The binder covers a surface built from a helical stretch near the target's N-terminus and a set of strands with their connecting loops, where hydrophobic side chains lie among charged ones. The target is a bacterial DUF7689 domain-containing protein, and the binder is a nanobody.

Target sequence: MESLVEVFGGLDYEPCGNNGLESGFEKIALYERDGRFEHAALQTSTGRWRSKMGEGPVIEHPSPESLADGMYGNPTILMRRRRG

Starting nanobody: QVQLQESGGGLVQAGSSLRLACAATGSVSDLLVSGWYRQAPGKQRGMVAIINSNGVTDYADSVKGRFTISRDNAKNTVYLQMNSLKPEDTATYYCHALFLEEEGGELLPASYWGQGTQVTVSS

The predicted pose of the binder on its target:
Amino acid sequence: MESLVEVFGGLDYEPCGNNGLESGFEKIALYERDGRFEHAALQTSTGRWRSKMGEGPVIEHPSPESLADGMYGNPTILMRRRRG
Amino acid sequence: QVQLQESGGGLVQAGSSLRLACAATGSVSDLLVSGWYRQAPGKQRGMVAIINSNGVTDYADSVKGRFTISRDNAKNTVYLQMNSLKPEDTATYYCHALFLEEEGGELLPASYWGQGTQVTVSS
Repeated sequence: MESLVEVFGGLDYEPCGNNGLESGFEKIALYERDGRFEHAALQTSTGRWRSKMGEGPVIEHPSPESLADGMYGNPTILMRRRRG
Repeated sequence: QVQLQESGGGLVQAGSSLRLACAATGSVSDLLVSGWYRQAPGKQRGMVAIINSNGVTDYADSVKGRFTISRDNAKNTVYLQMNSLKPEDTATYYCHALFLEEEGGELLPASYWGQGTQVTVSS
């Protein structure tokens, strides 16, 4: 698997090492299970994280790690891009 | 809500080709990434190929050079062209799509899965 980084880079995301709010940026956490991408969560304007599985409810959590170790794996890649 | 419907699976001989399609219907929003995953009996689901909304792709090493993922934006459909099929490609193939939806004025990623289509490759 060459790179989730390249795939999301094509959407103007770049890797980052900090899950805190940064003015002018939006952040996405990419979840991998056994080295495979299956889920993502997006940082809100308050610094919390949101995602949704199909028709299920919106899940909101304080950090990417608070959703870790479920059926979707772990938040191994954190990326940011400029807000539109 | 979004529904994903896979089609194009079947039973074929080794060396054959198949083309899978995954059509997204319903309240379809902006696509971030879509892809194909497969699961053989007794195995974990594994990524086969993914494509973003700008056409950037990635593939599992086992299918590089044989499989091609593509997207028809007008039809909200993602395709997997599978050439030079091997018995080891036998699996249920699932479509996955990650959309950027809006709830309460904030964006969020929403993941959807199809019900699966069977591909069986005999020697």

All structures and binding effects described here are computed predictions, not laboratory measurements. Numbering runs sequentially along each chain rather than by an antibody scheme, and a "position" always belongs to the binder. Each mutant is built on and compared with the current lead, initially the starting nanobody.

## Mutant 1: positions 32 and 107

With L to W at position 32 and L to I at position 107, predicted affinity decreases. In CDR1, leucine touches target L11, while tryptophan also reaches F8, Y13 and I28. Position 107, in CDR3, only grazes target L42 either way. The wider packing brings no net gain, perhaps because binder E106 loses its hydrogen bond to the target S45 backbone.

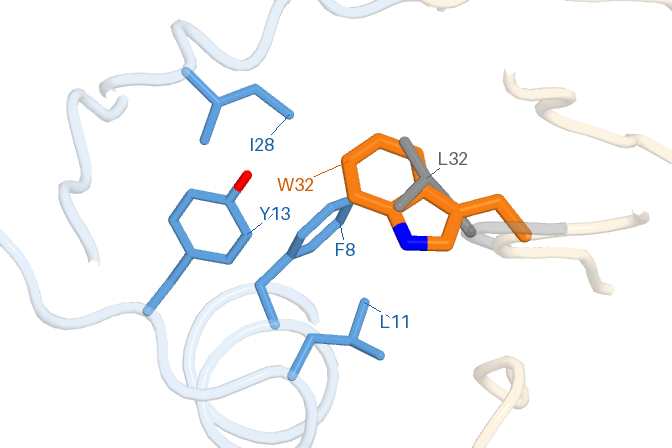
L to W at position 32 beside target F8, L11, Y13 and I28, with the old side chain gray, the new one orange and target residues blue. Each close-up shows one of several predicted models, with close polar atoms joined by dashes; the text follows the consensus of the predictions, so the two can differ.

## Mutant 2: positions 57 and 106

Combining T to K at position 57 with E to D at position 106 is computed to be strongly unfavorable. Position 57, in CDR2, has little contact to lose. Binder E106, however, rests against target T44 and hydrogen-bonds to S45. Aspartate keeps the charge but loses these contacts, probably because it is too short.

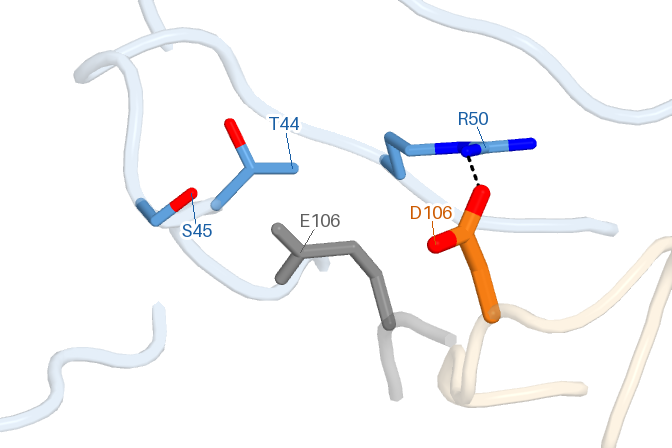
E to D at position 106, with target T44, S45 and R50.

## Mutant 3: positions 103 and 106

E to D at position 103 plus E to S at position 106 gives a much poorer predicted binder. The original CDR3 glutamates engage target R50 and V58, and T44 and S45, respectively. With both shortened, the nanobody cannot be placed reliably.

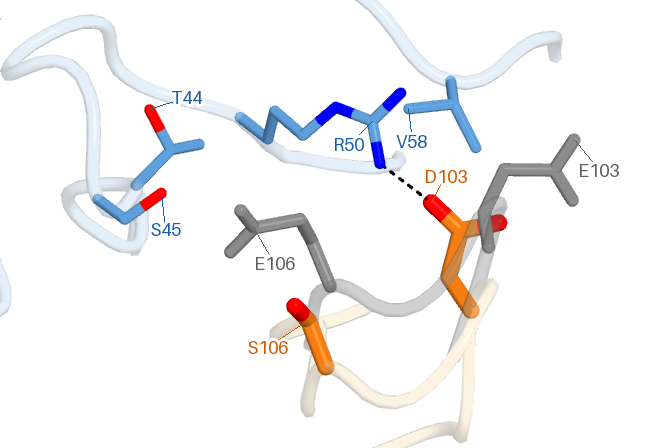
E to D at position 103 and E to S at position 106, with target T44, S45, R50 and V58.

## Mutant 4: positions 32 and 103

The predicted effect of L to I at position 32 and E to K at position 103 is negative. Isoleucine trades target L11 for F8. Lysine keeps the backbone hydrogen bond to target R50 but stops packing against it, plausibly because like charges repel.

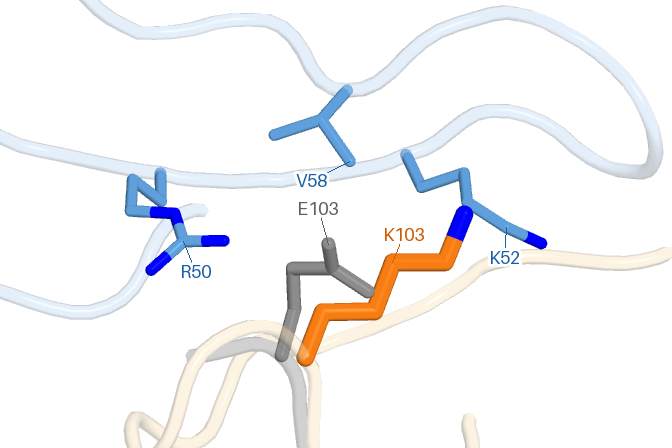
E to K at position 103, with target R50, K52 and V58.

## Mutant 5: positions 52, 53 and 109

N to D at position 52, S to A at position 53 and P to A at position 109 together lower predicted affinity. The nanobody shifts. In CDR2, position 52 loses its hydrogen bond to the target V7 backbone, and A53 settles against V7. In CDR3, alanine keeps proline's backbone bond to target K52 but lets go of A41, L42 and S51. The shift makes individual effects hard to separate.

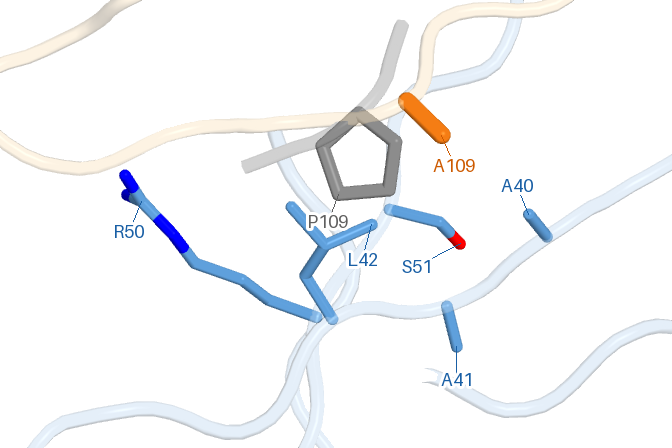
P to A at position 109, with target A40, A41, L42, R50 and S51.

## Mutant 6: positions 53 and 112

A mutant with S to L at position 53 and Y to F at position 112 is expected to be a far weaker binder. No dependable binding mode emerges. Phenylalanine lacks the hydroxyl of binder Y112, a CDR3 residue that hydrogen-bonds to target K52, while leucine adds bulk where serine only brushes target L11. Either could matter.

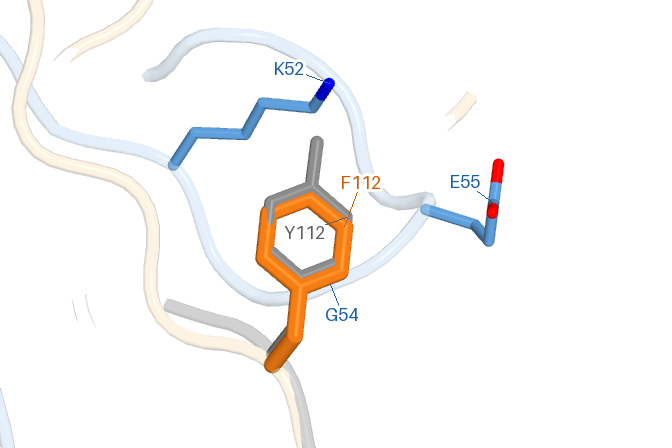
Y to F at position 112, with target K52, G54 and E55.

## Mutant 7: positions 59, 110 and 112

Predicted affinity decreases sharply with Y to L at position 59, A to E at position 110 and Y to N at position 112. Position 59 has no lasting target contact. Binder E110 gains a salt bridge to target K52, but N112 loses tyrosine's hydrogen bond to that lysine. An exposed charge pair may not repay the cost of displacing water.

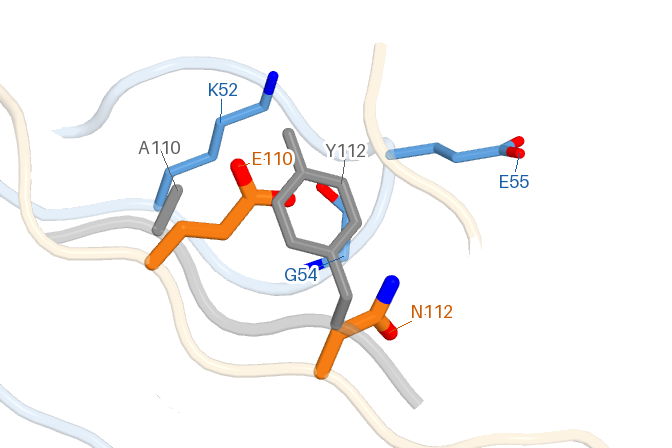
A to E at position 110 and Y to N at position 112, with target K52, G54 and E55.

## Mutant 8: positions 57, 108 and 111

With T to F at position 57, L to F at position 108 and S to G at position 111, predicted affinity increases. All three carry forward into the new lead. Binder F108 covers the same target residues as leucine (R50, S51, K52 and V58), and its flat ring may suit the long arginine and lysine side chains. Glycine gives up packing on target M53 but keeps backbone bonds to K52 and G54. Position 57 stays peripheral, though no change is tested alone.

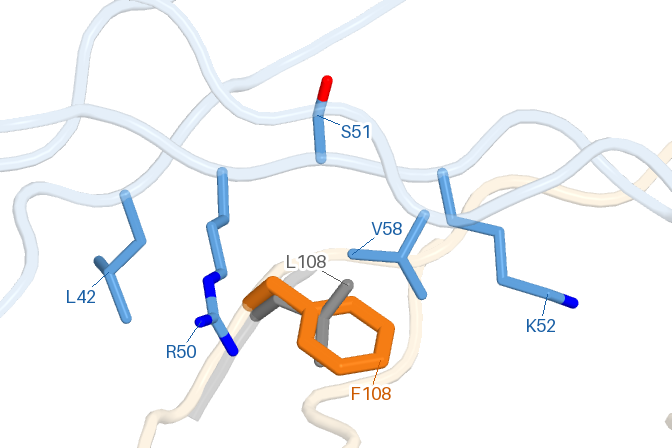
L to F at position 108, with target L42, R50, S51, K52 and V58.

## Mutant 9: positions 53, 57 and 112

S to G at position 53, F to A at position 57 and Y to F at position 112 yield a poorer predicted binder. The CDR2 positions remain at the fringe. Binder F112 still lies against target G54 but has no hydrogen bond to K52, again suggesting that the hydroxyl is useful.

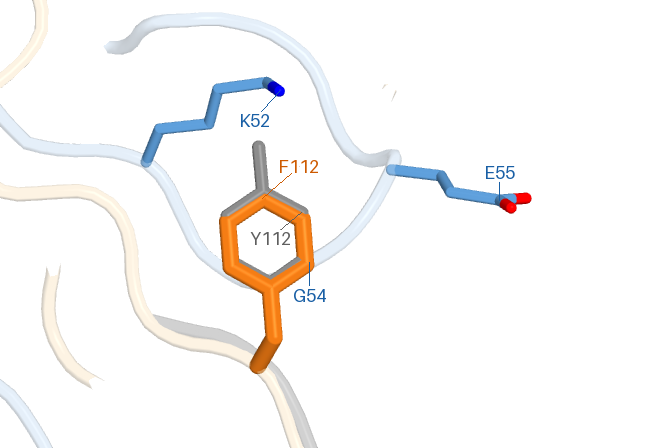
Y to F at position 112, with target K52, G54 and E55.

## Mutant 10: positions 100, 109 and 111

L to E at position 100, P to Q at position 109 and G to Q at position 111 have a strongly negative predicted effect. The modelled complex becomes uncertain. Position 100 is marginal in the current lead, but 109 and 111 bond backbone to backbone with target K52, which may leave little room for glutamines.

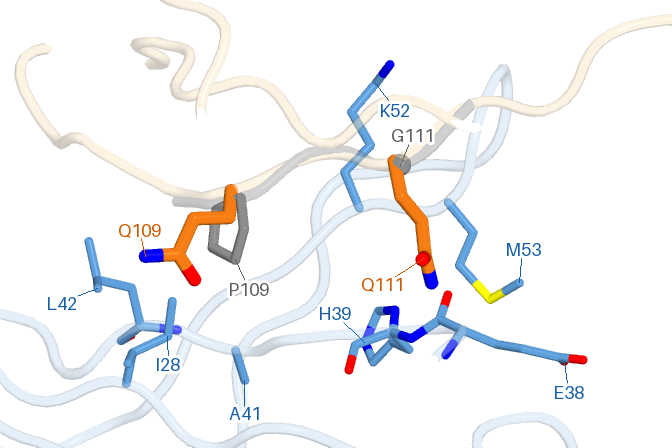
P to Q at position 109 and G to Q at position 111, laid onto the current lead's pose near target A41, L42, K52 and M53.

## Mutant 11: positions 57, 109 and 111

The combination of F to I at position 57, P to H at position 109 and G to D at position 111 is computed to be very unfavorable. Again no trustworthy placement is found. Histidine may crowd proline's site on target A40, A41 and L42, and aspartate puts a charge beside closely paired backbones.

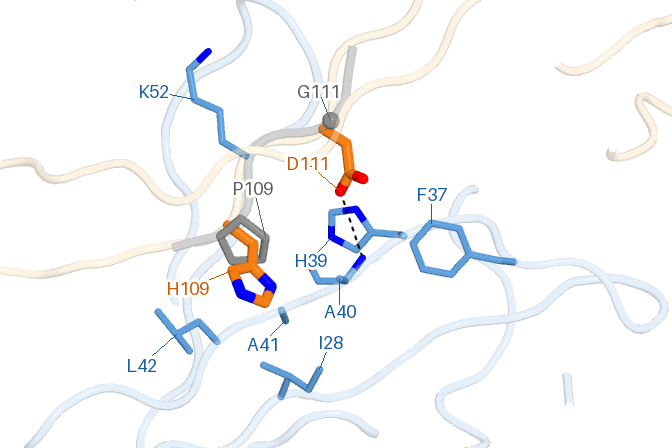
P to H at position 109 and G to D at position 111, with target A40, A41, L42 and K52.

## Mutant 12: positions 53 and 107

S to A at position 53 and L to P at position 107 leave predicted affinity essentially unchanged, so the current lead stays. Proline makes fuller contact with target L42, while alanine only skims L11. Gains may be offset elsewhere, as binder Y37 and L98 lose contacts with target F37.

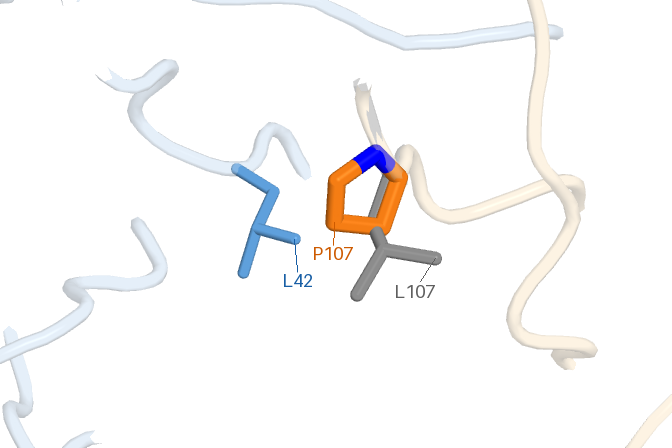
L to P at position 107, with target L42.

## Mutant 13: positions 32, 52 and 107

With L to G at position 32, N to R at position 52 and L to F at position 107, the nanobody is expected to be a much weaker binder. Its position on the target is unresolved. Glycine removes the side chain that touches target L11, and arginine may be too long for asparagine's place against V7 and L11.

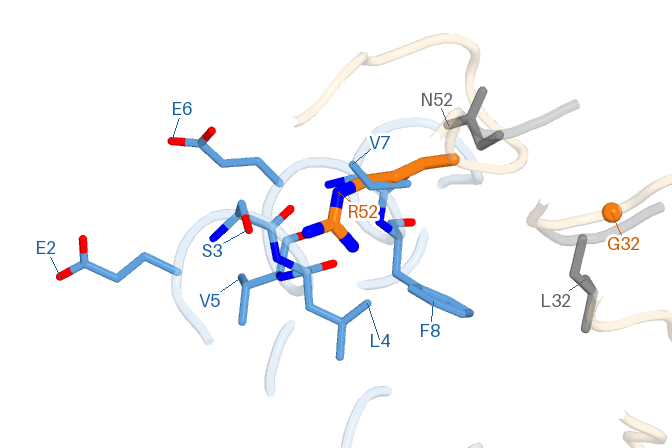
N to R at position 52 and L to G at position 32, laid onto the current lead's pose near target S3, L4, E6, V7 and F8.

## Mutant 14: positions 52, 106 and 110

N to H at position 52, E to D at position 106 and A to S at position 110 greatly reduce predicted affinity. Without a credible complex, the cause is uncertain. The set again shortens the glutamate that reaches target S45, and alters residues packed against target V7 and K52.

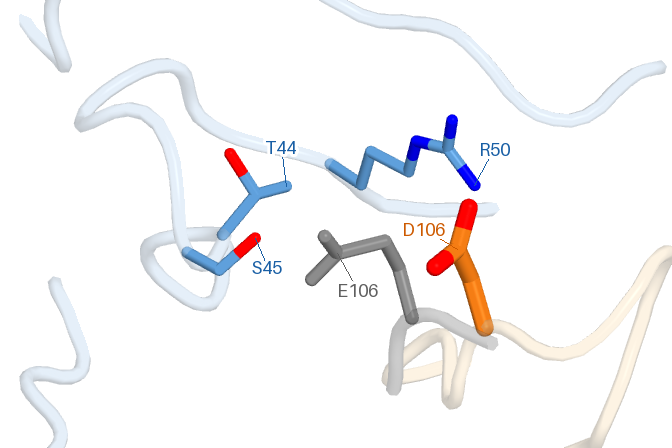
E to D at position 106, laid onto the current lead's pose near target T44, S45 and R50.

## Mutant 15: positions 32, 110 and 111

For L to I at position 32, A to P at position 110 and G to E at position 111, the predicted effect is strongly negative. The nanobody moves. Isoleucine adds target F8, proline leaves K52 for A40 and L42, and glutamate hydrogen-bonds to H39. These new contacts apparently cannot replace position 111's lost backbone bonds to target K52 and G54.

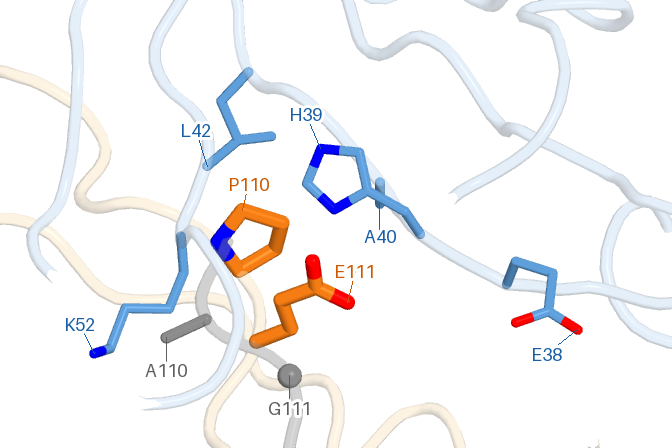
A to P at position 110 and G to E at position 111, with target H39, A40, L42 and K52.

## Mutant 16: positions 100, 107 and 109

L to P at position 100, L to P at position 107 and P to A at position 109 make a better predicted binder, which becomes the current lead. Binder P107 packs against target L42 and T44, while P100 stays marginal. Unlike proline, alanine has a backbone NH, and A109 adds a backbone bond to target R50 while keeping its packing. The new prolines may also stiffen CDR3. Mutants 5 and 12 share some of these changes without gaining, so context seems important.

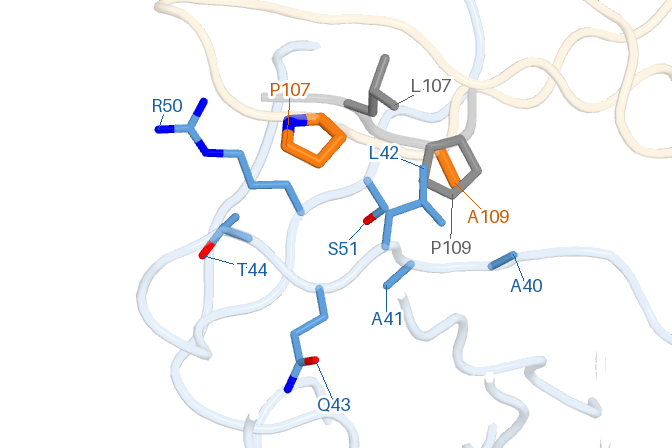
P to A at position 109 and L to P at position 107, with target A40, A41, L42, T44 and R50.

## Mutant 17: positions 106 and 112

Predicted affinity falls steeply with E to G at position 106 and Y to R at position 112. No convincing arrangement remains. Glycine removes the side chain that reaches target S45, and arginine replaces a hydrogen-bond partner of target K52 with a like charge.

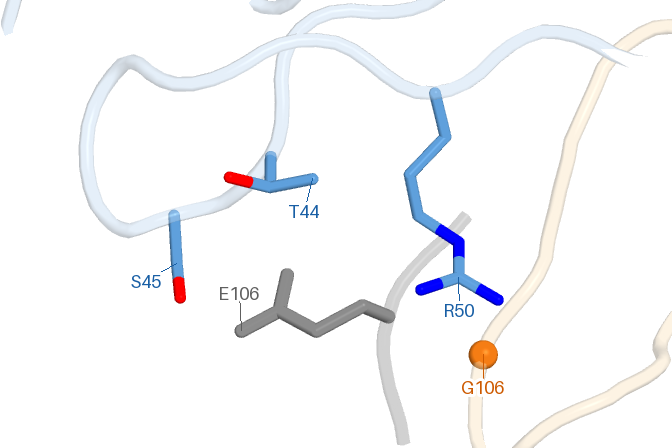
E to G at position 106, with target T44, S45 and R50.

## Mutant 18: positions 52 and 53

N to D at position 52 with S to A at position 53 is computed to be favorable, and both enter the current lead. Aspartate loses the hydrogen bond to the target V7 backbone but packs against G10 as well as V7 and L11. Alanine stays peripheral, and binder L32 regains target L11. These contacts only partly explain the gain. The same pair appears in mutant 5, so its value may depend on the changes adopted since.

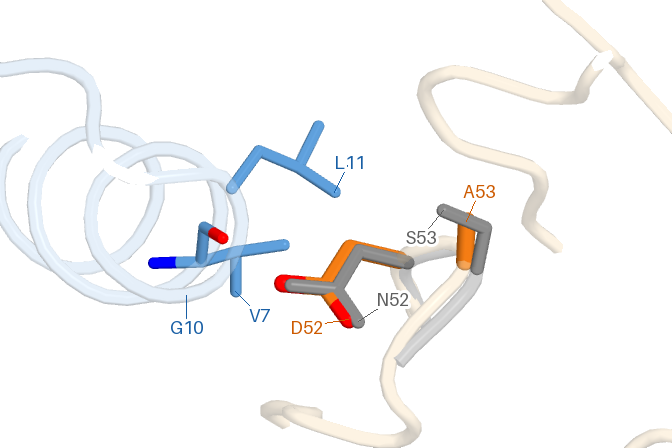
N to D at position 52 and S to A at position 53, with target V7, G10 and L11.

## Mutant 19: positions 58 and 109

D to K at position 58 and A to L at position 109 produce a far poorer predicted binder. In CDR2, lysine exchanges a hydrogen bond to target S3 for a salt bridge with E6. Leucine reaches target I28 but loses the backbone bonds to R50 and K52, suggesting that its bulk pushes the chains apart.

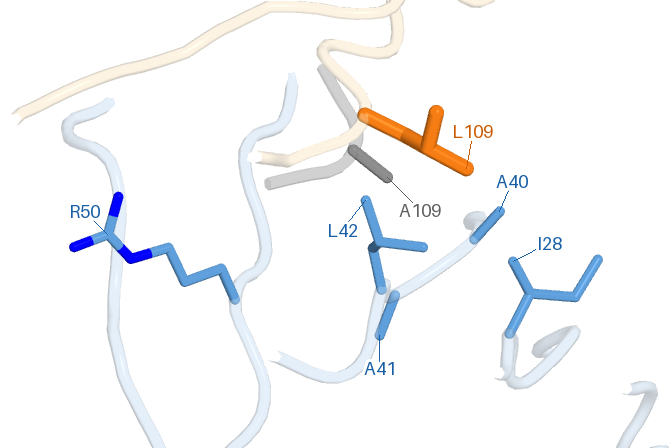
A to L at position 109, with target I28, A40, A41, L42 and R50.

## What this target favors

The best design is mutant 18, which combines its own changes with those of mutants 8 and 16. It is expected to be a much stronger binder than the starting nanobody, and its interface is modelled with confidence.

Final nanobody: QVQLQESGGGLVQAGSSLRLACAATGSVSDLLVSGWYRQAPGKQRGMVAIIDANGVFDYADSVKGRFTISRDNAKNTVYLQMNSLKPEDTATYYCHALFPEEEGGEPFAAGYWGQGTQVTVSS

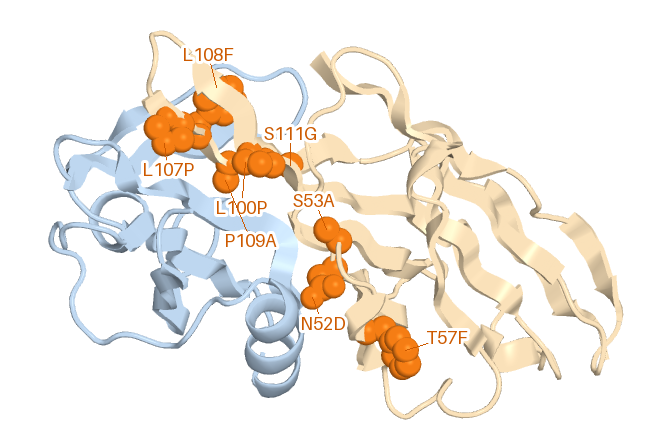
The whole final complex, with the target pale blue, the binder pale orange and side chains that differ from the start as orange spheres.

Since changes come in groups, preferences at single positions are inferences. The predictions favor a CDR3 whose backbone pairs with target R50, K52 and G54, with small residues such as alanine at position 109 and glycine at 111. Around these, they favor proline at 107 against target L42 and T44, phenylalanine at 108 over R50 and K52, glutamate at 106 to reach S45, and tyrosine at 112 to hydrogen-bond to K52.

On the target helix, the predictions favor leucine at position 32, a compact residue at 52 and aspartate at 58. The unchanged framework residues Y37, R45 and W113 hold target F37 and E38.

The predictions argue against bulky or charged residues at 109 and 111, shortening 106, replacing the tyrosine at 112, and giving up existing hydrogen bonds for a new salt bridge or wider packing.